Substitutions in a minibinder against a Roadblock/LAMTOR2 protein

The target was a Roadblock/LAMTOR2 domain-containing protein from Comamonadaceae, possibly a single domain of it. Its site spanned helices, strands and loops, and the binder had 85 residues. All structures and binding outcomes here were computed, not measured.

Target sequence: MGVSSLAVGDIHALAAFDGIQGCSLVVSESGLVIQAAGEFPDVEYLSEAAVEFWRVYTRQHEYFEALGKLNLIMMAFQKGWLAVTWCASDPTLLLVAVARSQSVDWPGWLRRARMSAPPERPEATN

Starting binder: DKFLLIKLEPKKDSVKAHIRFKDGSKVKDLDVEIENVELVKRHVRRVLSGSRKLGVKEKDGRVSYLVEYKGRIYLIILNGFDINQ

This is the structural model for those sequences.
Amino acid sequence: MGVSSLAVGDIHALAAFDGIQGCSLVVSESGLVIQAAGEFPDVEYLSEAAVEFWRVYTRQHEYFEALGKLNLIMMAFQKGWLAVTWCASDPTLLLVAVARSQSVDWPGWLRRARMSAPPERPEATN
Amino acid sequence: DKFLLIKLEPKKDSVKAHIRFKDGSKVKDLDVEIENVELVKRHVRRVLSGSRKLGVKEKDGRVSYLVEYKGRIYLIILNGFDINQ
Repeated sequence: MGVSSLAVGDIHALAAFDGIQGCSLVVSESGLVIQAAGEFPDVEYLSEAAVEFWRVYTRQHEYFEALGKLNLIMMAFQKGWLAVTWCASDPTLLLVAVARSQSVDWPGWLRRARMSAPPERPEATN
Repeated sequence: DKFLLIKLEPKKDSVKAHIRFKDGSKVKDLDVEIENVELVKRHVRRVLSGSRKLGVKEKDGRVSYLVEYKGRIYLIILNGFDINQ
């Protein structure tokens, strides 16, 4: 059927982590941003490109099967950090975060991102 | 496997998006309702402005764009959805 959106406030809570400048929920195949929060200008422009890295992984996933499923792509730039991770409620959705600080609590951010999954599609442990 | 369909229909305070794509050998459909309509408009405008036009059709308030963008063929259908507002 369809994709459940995150509850109002979930994307804002993810964007509220210290050091994070913006977050978006993105359709991986199209780059269409369906939710965004934070102060990063034109975050949808960056998010469209960021999810292409996940699509590359998807096409190449068999090379990496010994490592299990991909959990997080992290890219360090001269002026910031980019994180891309899966959305537990639907594998066609990705979360993107942009940060200007190395000191972001990424483990905490990831735990919060997993708590945002809609309940109608709970996944068993993989 | 460069096919991507994006159909957009306006709602009262949102836009309904239907996205069809290939996942391996299978065609998948995604239906989502997006409350931040401006994000959708900016995305579509960026795809259209950065693409090579293959065809455009307009009938009864429905505008269909067939374009090539970043090596993929997009069929974008705006069903009563105005991206220039």

On the target, the site included hydrophobic V27, L32 and I34, loop residues E29, S30 and G31, and a helical stretch bearing E44, Y45, E48 and E52. Each variant was built on the running best, initially the starting binder.

R46Q replaced an arginine in the binder's first helix that formed salt bridges with target E44 and E48 and lay against Y45. Benchmarked against the running best, the variant ranked lower for predicted binding. It yielded no reliable pose, but losing a positive charge beside glutamates was a plausible cause.

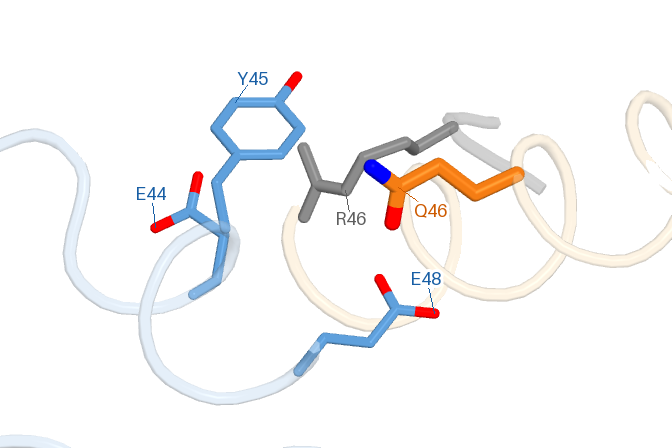
R46Q near target E44, Y45 and E48, with the old side chain gray, the new one orange and target residues blue. Dashes in these pictures mark polar contacts in a single prediction; the discussion ignores those that don't recur across predictions.

R46D put an acid in place of the same salt-bridging arginine. Predicted binding was down. The aspartate touched and hydrogen-bonded to target Y45, but sat near the like charge of E44, and apparently could not make up for the lost salt bridges.

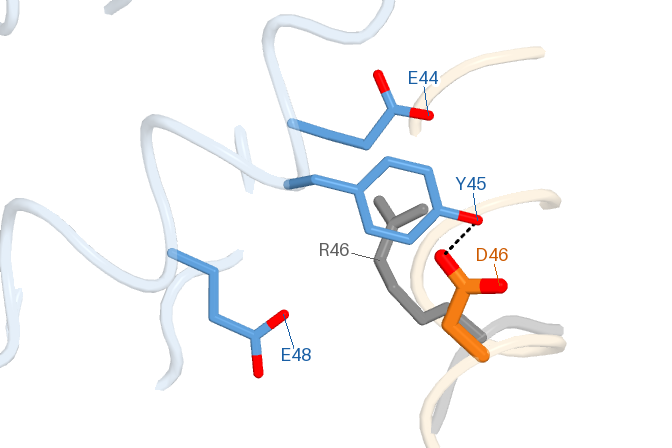
R46D beside target E44, Y45 and E48.

V32S changed a valine on the binder's third strand that rested on target I34. The variant and the running best were predicted to bind about the same. Serine only grazed I34, and binder F21 lost touch with target T92, suggesting that these contacts mattered little in this design.

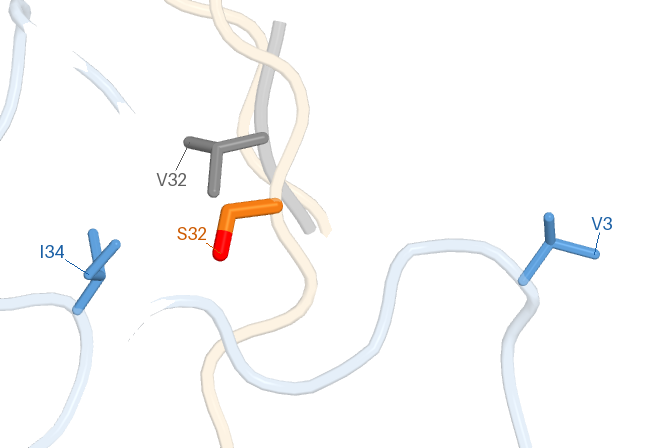
V32S with target V3 and I34.

I19Y enlarged a residue on the binder's second strand that leaned on target V27. Once it was introduced, predicted binding became far weaker. No dependable pose emerged; the tyrosine ring may have been too bulky for the space.

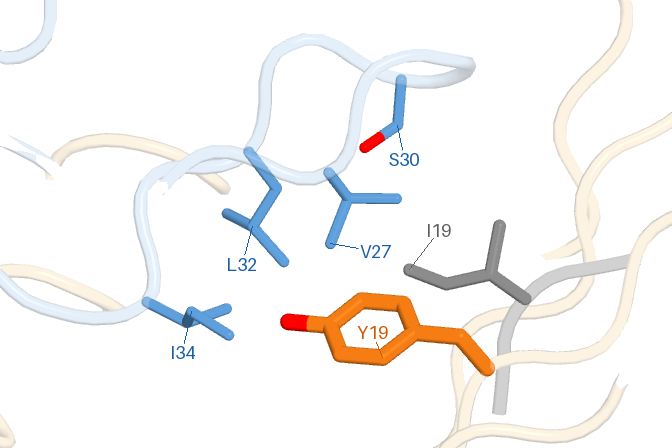
I19Y with target V27, S30, L32 and I34.

I34V shortened a third-strand binder residue that contacted target L32 and I34. This variant was predicted to bind the target more tightly and was carried forward. Valine kept the contact with target I34 and gave up L32. A smaller branched side chain perhaps fitted more easily, though the contacts alone did not explain the gain.

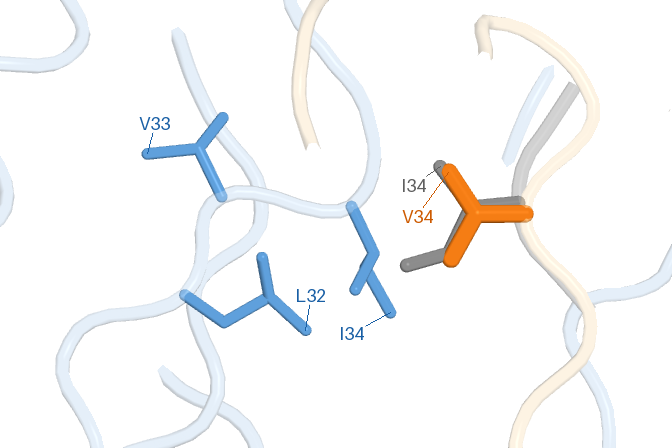
Binder I34V with target L32, V33 and I34.

D31F replaced a third-strand aspartate that only brushed target M1 and G2. Against the running best, it ranked about equally for predicted binding. Phenylalanine found no lasting target contact, so the position seemed peripheral.

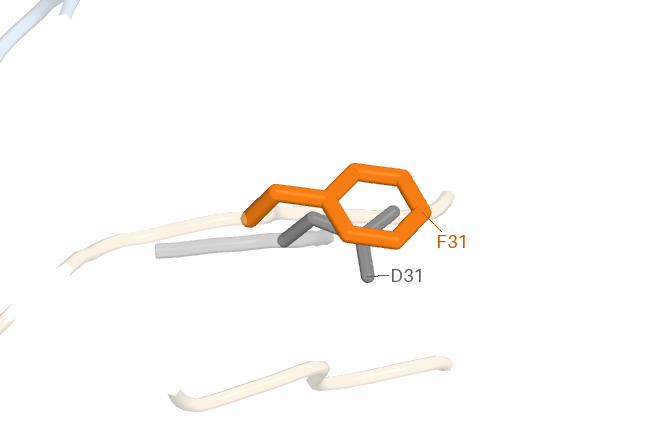
D31F, with no target residue close enough to draw.

P10M changed a first-strand proline with no consistent target contact. Predicted binding was up, and M10 was retained. Methionine made no stable contact either, leaving the gain unexplained by the interface. Proline lacks a backbone NH, so its removal may have favored the binder's own sheet.

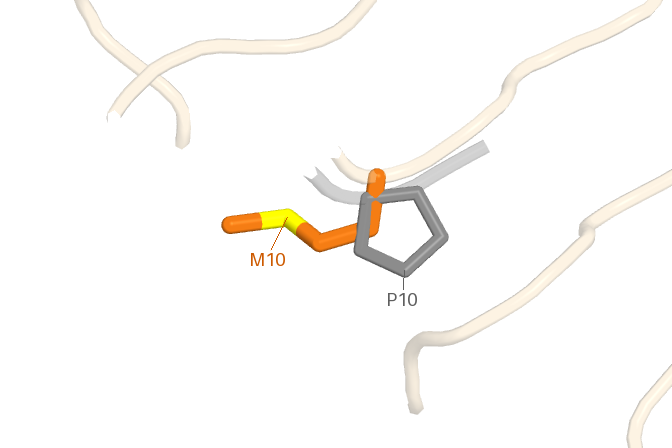
P10M, with no target residue near enough to show.

R46L put a hydrophobic side chain where arginine now touched target Y45 and paired with E48. Versus the running best, the variant was predicted to bind far more weakly. Leucine lay against Y45 and E48, but the pose shifted and binder V32 left target I34. Nonpolar contact seemed a poor replacement for charge pairing.

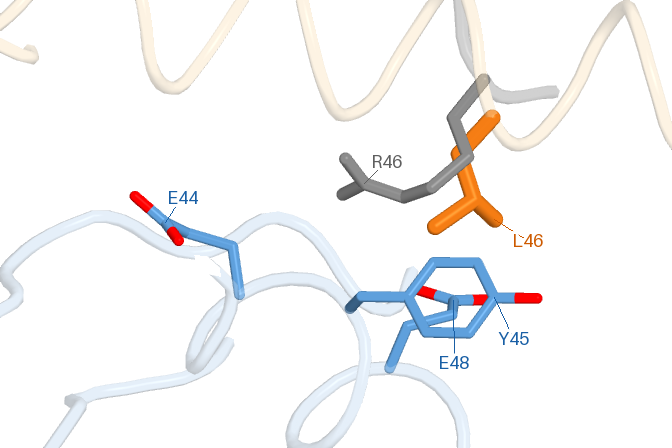
R46L near target E44, Y45 and E48.

V34Y placed an aromatic ring where the binder's valine met target I34. With this substitution, the design became a much weaker binder in the prediction. No trustworthy pose resulted. Since valine had also outperformed isoleucine, room here was probably limited.

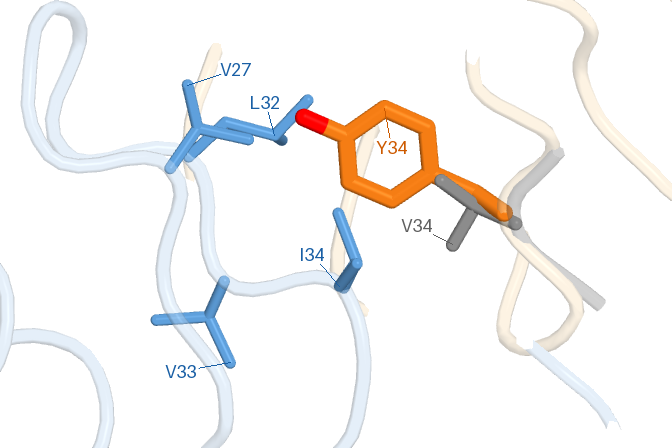
V34Y laid onto the earlier design's pose, with target V27, L32, V33 and I34.

L8F enlarged a first-strand leucine that had no persistent contact with the target. The variant was predicted to bind more tightly and became the running best. Phenylalanine reached target L32, and binder V32 gained target V27, while binder I19 lost target S30. The ring likely extended the hydrophobic interface across a gap that leucine could not span.

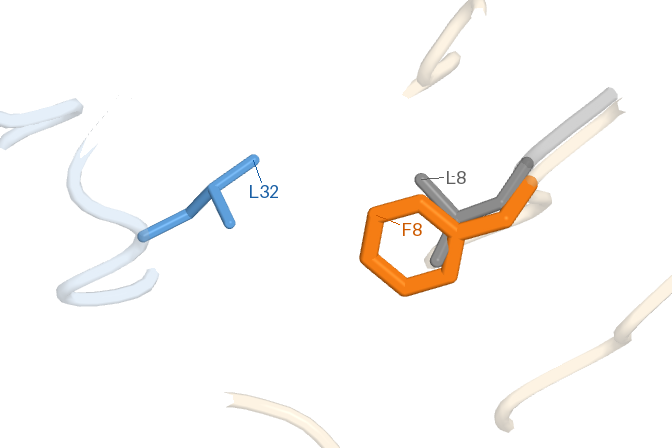
L8F with target L32.

R46I replaced the arginine, which in this design lay against target E44 and Y45 and formed salt bridges with E44 and E48. Benchmarked against the running best, it ranked far lower for predicted binding. The pose was unreliable, but isoleucine, like leucine, offered no charge for the glutamates.

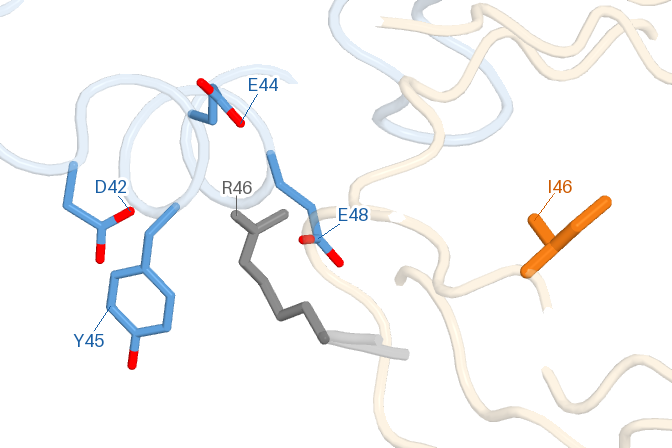
R46I overlaid on the earlier design's pose, with target D42, E44, Y45 and E48.

F8R exchanged the ring resting on target L32 for a charged side chain. Predicted binding was sharply down. Arginine held no regular target contact, binder V32 lost target V27, and binder L39 lost target I34. Binder E35 gained a backbone hydrogen bond with target I34 and contact with Q35, apparently too little to offset the lost hydrophobic packing.

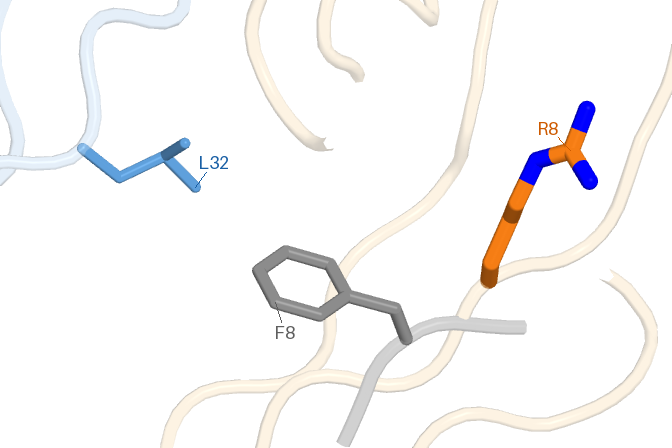
F8R with target L32.

R46Y substituted tyrosine for the arginine that paired with target E44 and E48. Compared with the running best, the variant was expected to bind more weakly. The ring lay against E44 and Y45, while binder Y69 stopped resting on E48. Binder L30 reached target T92, and binder E35 again engaged target I34 and Q35. These additions may have softened the loss of the salt bridges without repaying it.

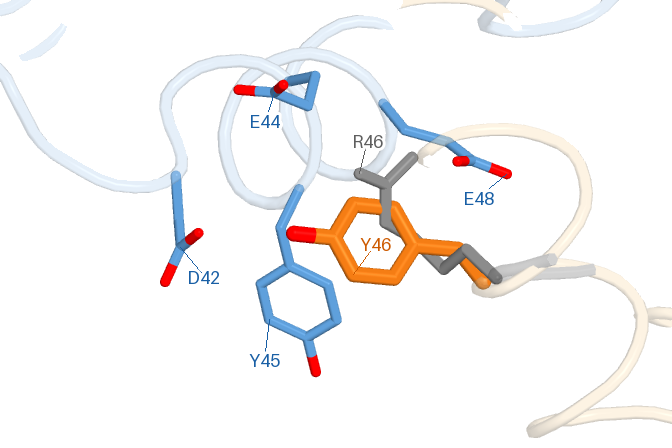
R46Y among target D42, E44, Y45 and E48.

R46Q was tried again, now alongside F8, M10 and V34, replacing the arginine that touched target Y45 and bridged to E44 and E48. Once it was introduced, modelled binding became far weaker. Glutamine kept the Y45 contact and hydrogen-bonded to E48, suggesting that a neutral hydrogen bond could not stand in for a positive charge.

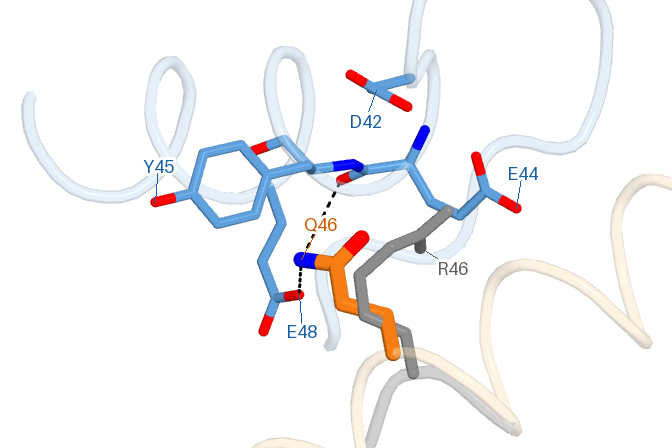
R46Q among target D42, E44, Y45 and E48.

V32S was also repeated, with the binder's valine now contacting target V27 as well as I34. The variant was predicted to bind far more loosely. Serine touched only I34, the pose moved, and binder L39 lost target I34. The valine had probably become more important as the hydrophobic cluster developed, so a substitution tolerated earlier was now costly.

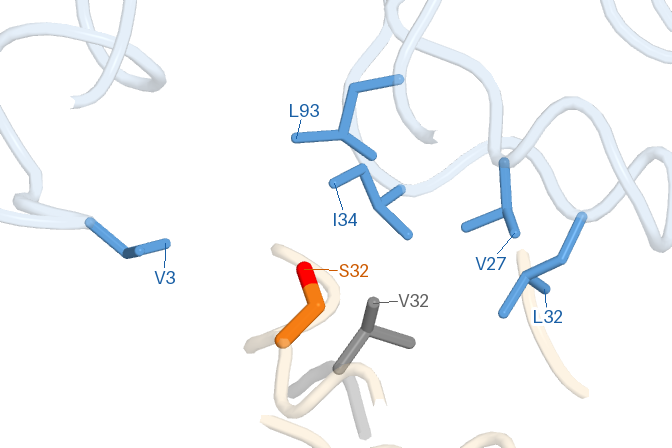
V32S with target V3, V27, L32, I34 and L93.

H43Y changed a histidine in the binder's first helix that sat against target G31 and L32. Against the running best, it ranked higher for predicted binding and was kept. Tyrosine preserved those contacts, touched S30 and hydrogen-bonded to its backbone, probably thanks to its longer reach and hydroxyl. Binder E35 also gained backbone hydrogen bonding with target I34, a hydrogen bond to the A36 backbone and contact with Q35. Binder R46 no longer lay against target E44.

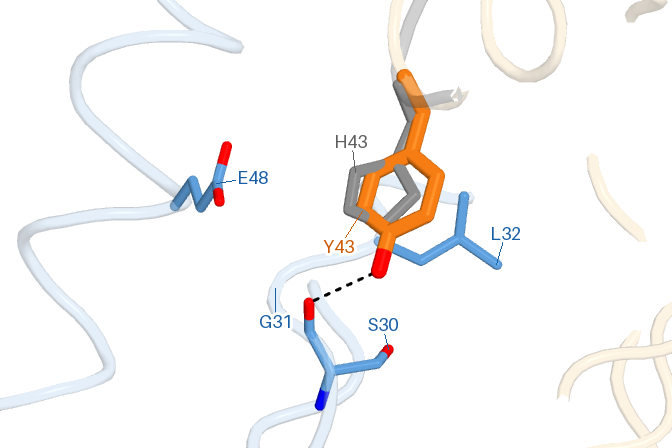
H43Y with target S30, G31, L32 and E48.

The best design overall carried L8F/P10M/I34V/H43Y. Its predicted binding was far better than the starting binder's, and its interface was modelled with confidence.

Final binder: DKFLLIKFEMKKDSVKAHIRFKDGSKVKDLDVEVENVELVKRYVRRVLSGSRKLGVKEKDGRVSYLVEYKGRIYLIILNGFDINQ

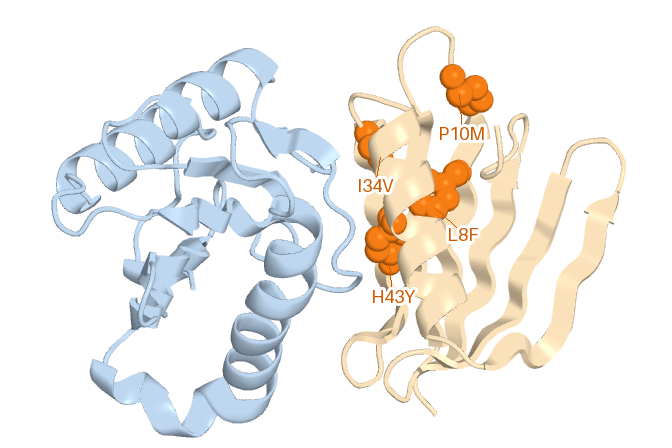
The final complex, with the target pale blue, the binder pale orange and side chains that differ from the start as orange spheres.

The predictions favored well-fitted hydrophobic side chains over target V27, L32 and I34: phenylalanine at binder position 8, isoleucine at 19, and valine at 32 and 34. They also favored tyrosine at binder position 43, against the target's S30–L32 loop, and methionine over proline at 10, away from the interface.

Beside the target's acidic helix, the predictions favored arginine at binder position 46 over every replacement tried. Binder R42 and K70 also paired with that helix's glutamates, Y69 hydrogen-bonded to target E48, and R72 paired with target E29, though none of these was varied. The changes to avoid, by these predictions, were neutral or acidic residues at binder position 46, tyrosine at 19 or 34, arginine at 8, and serine at 32 once the surrounding hydrophobic cluster had formed.